Student: The starting design is a 63-residue minibinder against a BACK domain-containing protein from Strongyloidea.

Target: MPLTATPSSTLRFLGVRKTCDFVYLLLLGLHAVLGSLYHNQIELDLDNAEGVLSAASVLQLESVLERCGDAMAENLSATNVLRYLNLSEMYGLPQVTDRAYHLLKWNFWRFMKSKEHIKALKEDTFVRLISSSELLIMEGEMDLYQMVKVWIFLNEKPHAAALPDADFQRQMTETFTNYPEGELFVKHAGLFAALRLHHITTTLGKSHDFSLSSKLKHC

Starting binder: MTEAEWRRFRELMWNYMTSDVVIDTPEAQAKFKRLYHLYKSAKRSDDSDVKLALFEEFLRVLA

Modelled complex:
């Protein structure tokens, strides 16, 4: 049976194969944990991190969990940040969670250039990033509003990430033209509430004179 | 400040914010905050001479 609390709990009929995968990951994780006890160090990568954390959690080895968190935080990168953030929230590793949000806030716009990064970004993570008063943006509401629209489009049609830019723009426009804005507003109310909060914060003495789309459109 | 100079200021700030260089050290963060503050202050100002002074400092910090 799955050892994690959140992402795998809904796949019971397909669980036989998923259960075998989790057991294998757990056994690999157990091997790494035992090695850590002998060698006072632990090696994590994207392939073994969930198994190691699961094994340490099951065995209630809190010092091993803390060392895992320290290693994950030290090795955070654009490639692993979303995966490590999810694991850190799942296993209660606040040093990883805090550093992951810090990395995402400081590098938001360079991270969001990639449609694959946008597609992989969970809604609650995006809401938290937008809600932060520390998010540095050139222009306020218009830039974030356009990014929120891109995120919603990719959430509704994930395969669109592979489209050429012209096809992507056309399909995005059609999606927002064909959907009543009220329905999208309700479905993604958290994102629009975060945009509203950010607008209020930036309007109290800040500028909204420039938009990302107007800068990029023609040059 | 001329429209061309303002367009260049915006372009430089955008290119900095979207560059491939990750901002992951306290030094890099301080530089980004400084550049960002200079840009936003220039955007808020109504005074062309103030905007130019802020742009000159921006160029100095960016280099």
């Amino acid at each position: 049976m799955p050892l994690t609390a959140t992402p795998s709990s809904t796949l019971r009929f397909l669980g036989v194969r998923k259960t075998c995968d989790f057991v294998y990951l757990l056994l690999l994780g157990l091997h790494a944990v035992l090695g850590s006890l002998y060698h006072n160090q632990i090696e994590l990568d994207l392939d073994n991190a969930e198994g190691v954390l699961s094994a340490a959690s099951v065995l209630q080895l809190e010092s091993v969990l803390e060392r895992c968190g320290d290693a994950m935080a030290e090795n955070l990168s654009a490639t692993n940040v979303l995966r490590y953030l999810n694991l850190s929230e799942m296993y209660g590793l606040p040093q990883v969670t805090d550093r992951a949000y810090h990395l995402l806030k400081w590098n938001f716009w360079r991270f969001m250039k990639s449609k694959e990064h946008i597609k992989a970004l969970k809604e609650d993570t995006f809401v938290r990033l937008i809600s932060s008063s520390e998010l540095l943006i050139m222009e306020g509401e218009m830039d974030l509003y356009q990014m929120v629209k891109v995120w919603i489009f990719l959430n509704e049609k994930p395969h669109a990430a592979a489209l050429p830019d012209a096809d992507f723009q056309r399909q995005m426009t059609e999606t927002f033209t064909n959907y009543p804005e009220g329905e999208l507003f309700v479905k993604h109310a958290g994102l629009f509430a975060a945009l509203r909060l950010h607008h209020i914060t930036t309007t109290l003495g800040k500028s909204h004179d420039f938009s990302l789309s107007s800068k990029l459109k023609h040059c | 400040m001329t429209e061309a100079e303002w367009r260049r200021f915006r372009e430089l700030m955008w290119n900095y914010m979207t560059s491939d260089v990750v901002i992951d050290t306290p030094e890099a963060q301080a530089k980004f905050k400084r550049l960002y503050h200079l840009y936003k202050s220039a955007k808020r100002s109504d005074d062309s001479d103030v905007k130019l002074a802020l742009f000159e400092e921006f160029l100095r910090v960016l280099a």

How does it sit?

Tutor: Every structure and binding outcome here is computed, not measured. The binder uses two helices and the loop between them. On helix 1, Arg10, Met13, Trp14, Met17 and Thr18 together cover target Trp109 and Met138. Loop residue Ile23 rests against target Trp106 and Arg110. Helix 2 runs from target His102 and Trp106, both helical, to a target loop spanning Leu136 to Glu139. All the target residues we discuss are numbered above 100. Each edit is made on the template, meaning the best design so far.

Student: How does E11K affect the thermodynamic favourability of binding?

Tutor: It is predicted to be essentially unaffected. Neither Glu11 nor Lys11, on helix 1, makes a lasting contact with the target, which probably explains why reversing the charge matters so little. The template keeps Glu11.

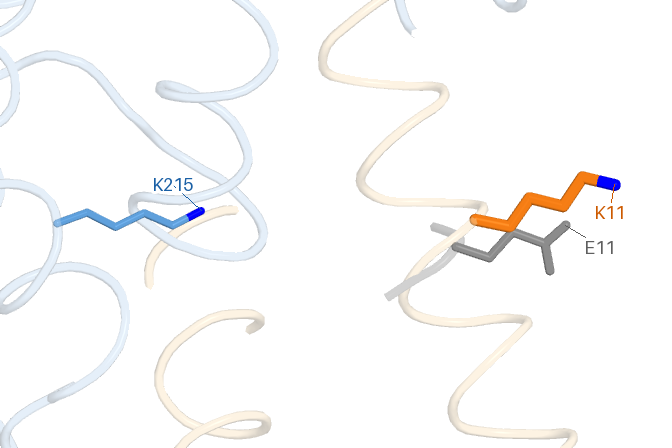
E11K, with the old side chain in gray, the new one in orange and target Lys215 in blue. Throughout, dashed lines are the polar contacts of just the one model drawn; the text goes by what most predictions agree on, which may be fewer bonds.

Student: Is M17E a better binder, a worse one, or equivalent?

Tutor: A far worse binder, by prediction. Met17 on helix 1 lies against target Trp109 and Met138, and its backbone hydrogen-bonds to Arg110. With glutamate, the binder has no reliable placement. Burying a charge between those nonpolar side chains is probably costly, and Met17 stays.

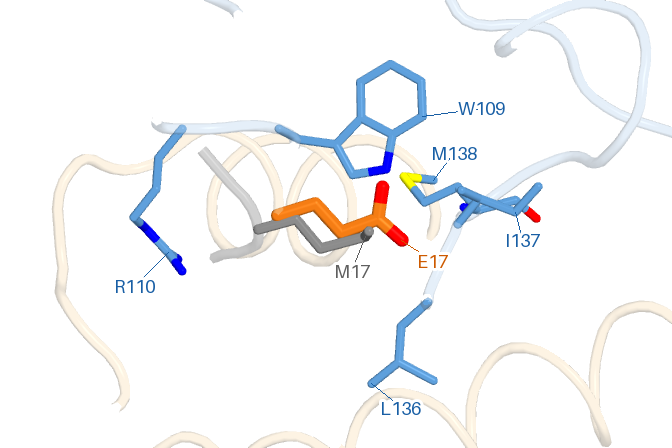
M17E laid onto the template's pose, with target Trp109, Arg110 and Met138.

Student: Could I23K weaken the interaction?

Tutor: Yes, it is expected to weaken it greatly. Ile23 touches target Trp106 and Arg110, with a backbone hydrogen bond to Asn107, whereas the lysine design finds no convincing fit. Lysine would replace a compact hydrophobic group with a positive charge near Arg110, and either change could hurt. The edit is dropped.

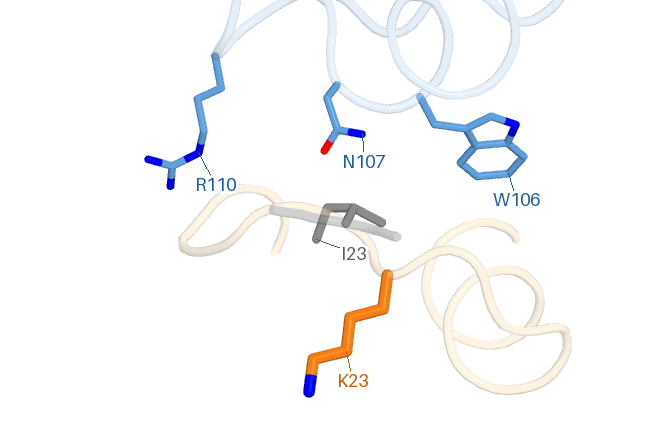
I23K beside target Trp106, Asn107 and Arg110.

Student: Should E11Q/S19R/Q29L go into affinity maturation?

Tutor: No; it seems to undermine predicted binding severely, leaving the binder's position uncertain. In the template, the backbone of loop residue Ser19 bonds to target Arg110, while Gln29 on helix 2 hydrogen-bonds to His102 and leans on Trp106. Leucine's side chain cannot make that bond, and Arg19 might repel Arg110. Position 11 is a less likely culprit, but the edits aren't separated.

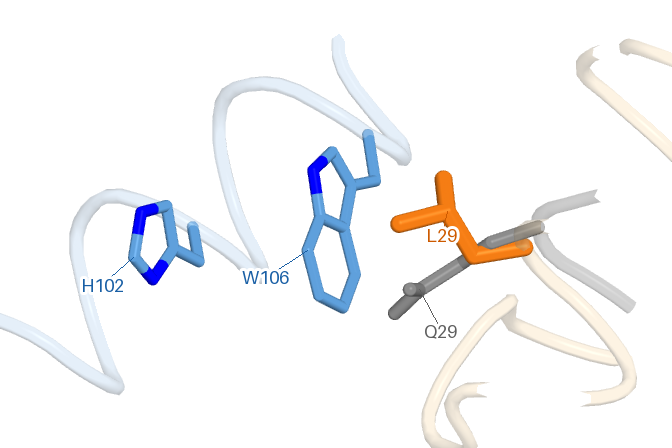
Q29L with target His102 and Trp106.

Student: What does Y36P/Y39N/R44L do to the favourability of binding?

Tutor: It goes down sharply in the prediction, with no dependable bound arrangement, so the template stands. All three sit on helix 2. Tyr36 contacts target Leu136 and Ile137 and bonds to the Ile137 backbone, while Tyr39 covers Met138. Proline may disrupt the helix, and asparagine offers less packing surface. Any relief from removing Arg44's positive charge near target Lys206 is hidden.

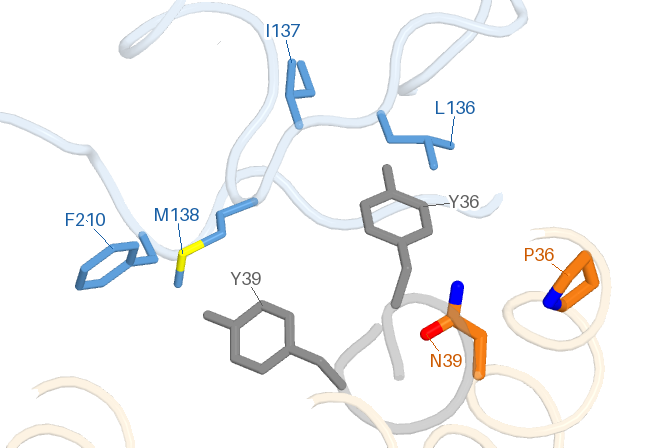
Y36P and Y39N laid onto the template's pose, with target Leu136, Ile137 and Met138.

Student: How does R10M/M13I/I23D compare: better, worse or equivalent?

Tutor: Much worse as modelled, and it is set aside. Arg10 and Met13 normally meet target Met138, and Ile23 meets Trp106, but this design has no trustworthy placement. Together with I23K, it suggests that position 23 dislikes either charge, although the helix 1 edits may contribute.

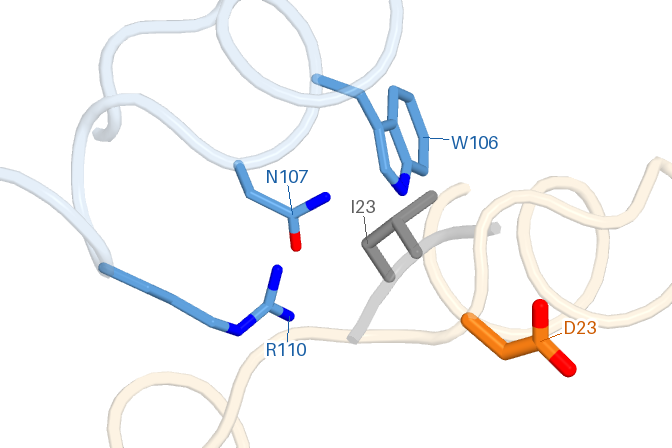
I23D near target Trp106, Asn107 and Arg110.

Student: Might I23V weaken the interaction?

Tutor: Unlikely; predicted binding stays similar. Valine keeps the contact with target Trp106 and the backbone bond to Asn107. It no longer reaches Arg110, and binder Trp14 loses touch with target Trp109. A smaller branched hydrophobic residue seems sufficient here, but without a gain the template retains Ile23.

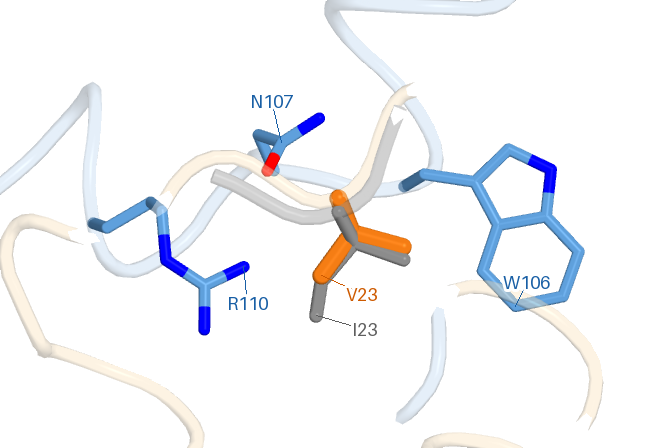
I23V with target Trp106, Asn107 and Arg110.

Student: Does M13F/W14F/K40L belong in affinity maturation?

Tutor: No; computed binding suffers badly, and no clear docking emerges. Met13 and Trp14 both contact target Met138, Trp14 also meets Trp109, and Lys40 on helix 2 bonds to the backbone of Ile137 and Met138. The phenylalanines may fit poorly around Met138, and leucine has no side-chain donor for those bonds. No single edit can be blamed.

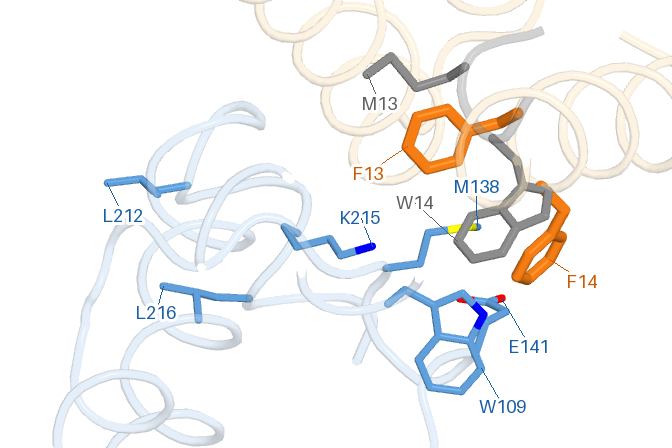
M13F and W14F with target residues including Trp109 and Met138.

Student: How is the favourability of binding affected by Y36H?

Tutor: It is predicted to go up, and this design becomes the template. His36 keeps tyrosine's contact with target Leu136 and its hydrogen bond to the Ile137 backbone, though it stops packing against Ile137. Elsewhere, binder Ile23 gains contact with Asn107, and Lys40 trades its bond to the Ile137 backbone for one to that of Glu139. The smaller ring may sit more comfortably against this loop, but the contacts don't clearly explain the gain.

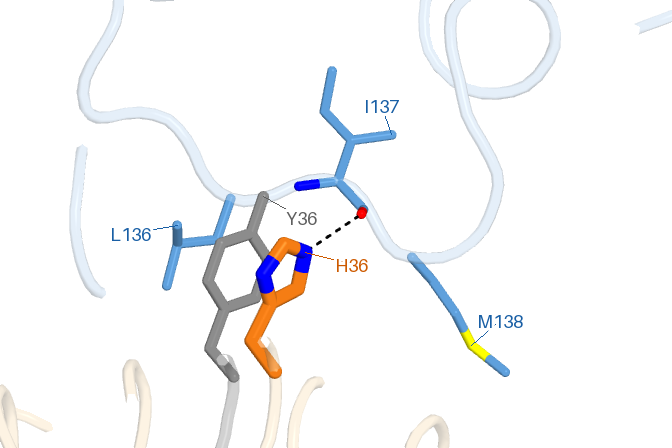
Y36H beside target Leu136, Ile137 and Met138.

Student: On that template, is M17L better, worse or equivalent?

Tutor: A worse binder, the prediction says, so Met17 remains. Here methionine touches target Trp109, Ile137 and Met138, with a backbone bond to Arg110. Leucine swaps Ile137 for Leu136 and loses that bond. The hydrogen bonds from binder Gln29 to His102, His36 to Ile137 and Tyr39 to Glu139 also go, although Arg10 gains a salt bridge with Glu139. Hydrophobicity alone seems insufficient; methionine's flexible, unbranched shape may matter.

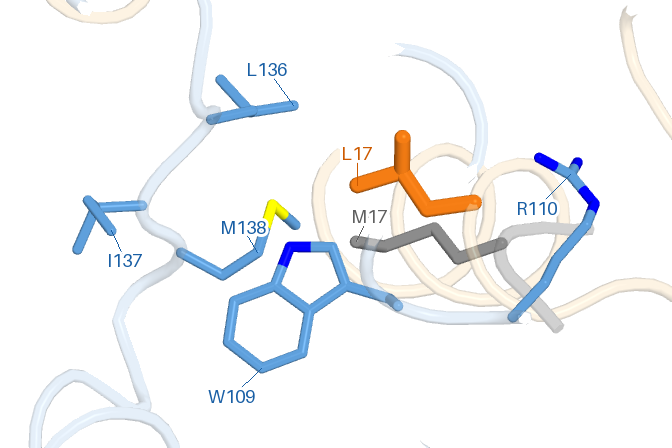
M17L among target Trp109, Arg110, Leu136, Ile137 and Met138.

Student: Could H36N loosen the interaction?

Tutor: Yes, a large loss is predicted, and His36 is kept. Asparagine still touches target Leu136 but misses the Ile137 backbone bond. The binder shifts, separating its Ile23 side chain from Asn107 and Phe32 from Leu136, and breaking Gln29's bond to His102. Histidine and tyrosine both offer a ring with a hydrogen-bonding group, and asparagine may lack the reach or bulk to substitute.

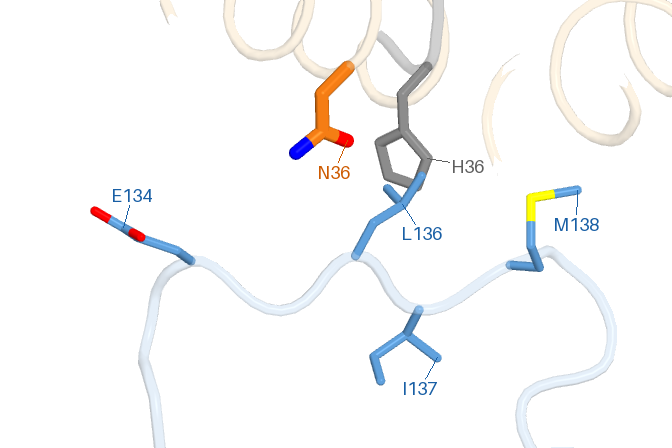
H36N with target Glu134, Leu136, Ile137 and Met138.

Student: Is K40M worth including in affinity maturation?

Tutor: It is optional; modelled binding seems unaffected. Lys40 bonds to the backbone of target Met138 and Glu139, whereas methionine only grazes Ile137 and Met138. Those lysine bonds apparently bring little net benefit, perhaps because water can satisfy the same groups. The template is unchanged.

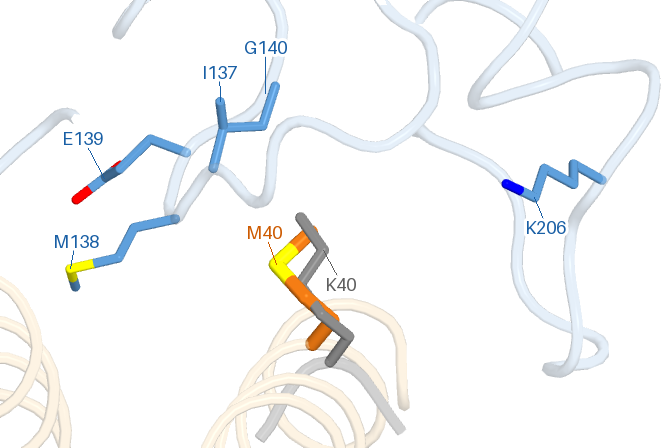
K40M near target Ile137, Met138, Glu139 and Lys206.

Student: What happens to the favourability of binding with Y39M?

Tutor: It is computed to go down. In this template, Tyr39 lies against target Met138 and hydrogen-bonds to Glu139; methionine merely touches Glu139. Binder Lys40 also loses both bonds to the target backbone, and Ile23 its packing against Asn107. Tyrosine's ring and hydroxyl probably suit this pairing of nonpolar and acidic neighbours, and it stays.

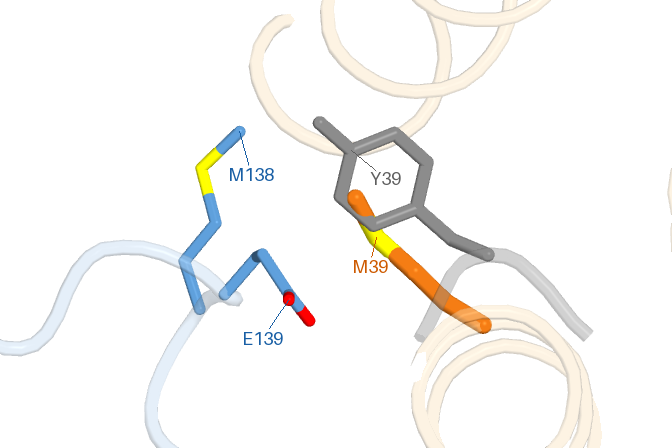
Y39M beside target Met138 and Glu139.

Student: With His36 in place, is M17E better, worse or equivalent?

Tutor: Far worse in predicted binding, so it is again left out. This time glutamate keeps methionine's contacts with target Trp109, Ile137, Met138 and Arg110, and adds a bond to the Met138 backbone. Binder Lys33 gains contact with Leu136, and His36 with Ile137. However, Ile23 leaves target Trp106, and Lys40 and Lys43 lose their bonds to the Glu139 backbone. The added contacts probably cannot repay the cost of stripping water from a carboxylate.

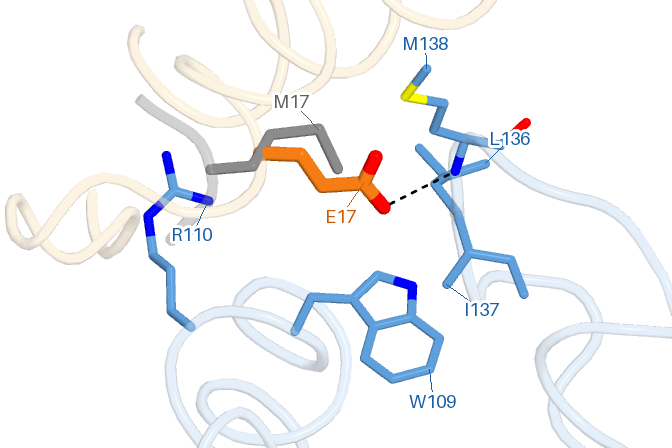
M17E among target Trp109, Arg110, Ile137 and Met138.

Student: Would I23V/F32L/K33L weaken the interaction?

Tutor: Probably not; it is expected to stay similar. Val23 holds target Trp106 and its backbone bond to Asn107, but gives up packing against Asn107 and Arg110. On helix 2, Leu32 touches Trp106 and Leu136 as phenylalanine does, while Leu33 keeps Trp106 and adds Leu136. Binder Met17 also reaches Leu136, and one Lys40 bond moves from Glu139 to Ile137. This patch seems to accept several nonpolar shapes, but the edits aren't carried forward.

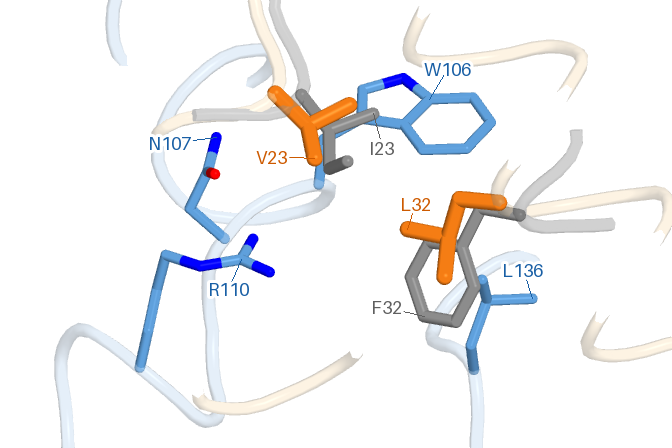
I23V and F32L with target Trp106, Asn107, Arg110 and Leu136.

Student: Should M13L/F32Y/K40Q go into affinity maturation?

Tutor: Yes; it seems to boost predicted binding, and it becomes the template. Leu13 preserves the contact with target Met138, and Tyr32 those with Trp106 and Leu136. Gln40 bonds to the backbone of Ile137 and Met138, where lysine bonds to that of Met138 and Glu139. A neutral amide may suit this stretch of backbone, but the contacts change little, and none of the three edits can be credited alone.

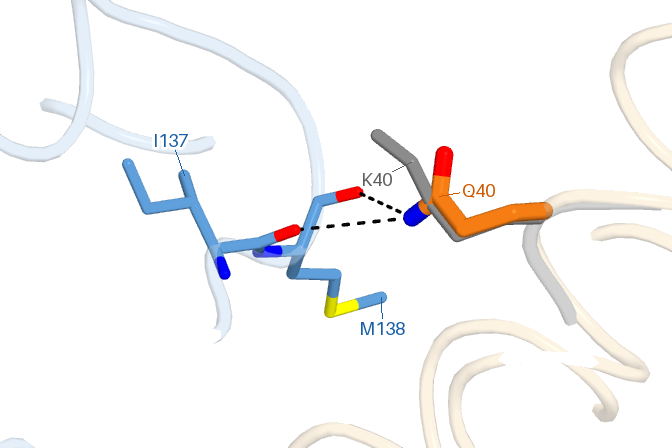
K40Q, with the old binder laid onto the new pose, beside target Ile137 and Met138.

Student: Which design is best overall?

Tutor: That one, which carries M13L/F32Y/Y36H/K40Q. It is predicted to bind far better than the starting design, and its interface is modelled with confidence.

Final binder: MTEAEWRRFRELLWNYMTSDVVIDTPEAQAKYKRLHHLYQSAKRSDDSDVKLALFEEFLRVLA

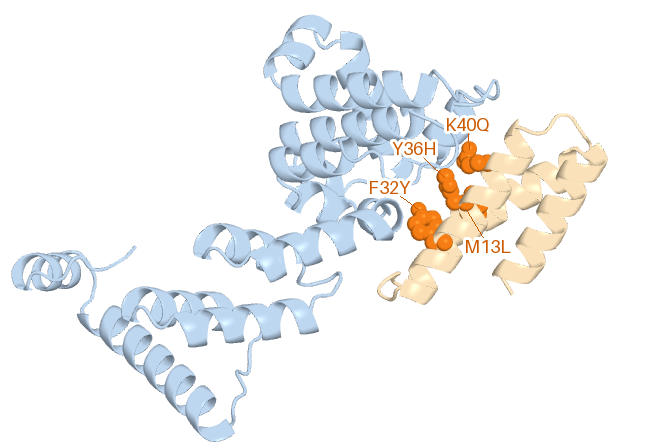
The whole final complex, with the target pale blue, the binder pale orange and the side chains changed by M13L/F32Y/Y36H/K40Q as orange spheres.

Student: So what does this target want from a binder?

Tutor: The predictions favour nonpolar cover over two patches. Target Trp109 and Met138 take binder Leu13, Trp14 and Met17, with methionine preferred at 17 over both leucine and glutamate. Around target Trp106 and Leu136, isoleucine or valine suits position 23, while 32 accepts phenylalanine or, in the combinations tried, leucine or tyrosine.

They also favour well-placed hydrogen bonds beside those patches: His36 to the target's Ile137 backbone, and Tyr39 to Glu139. The best design retains Gln29 against target His102 and Lys43 against Glu139, though neither is tested alone. It has glutamine at 40, a position that seems fairly tolerant.

The things to avoid are glutamate at 17, a charge at 23, asparagine at 36 and methionine in place of Tyr39. Proline within helix 2 is suspect too, although it appears only alongside other edits.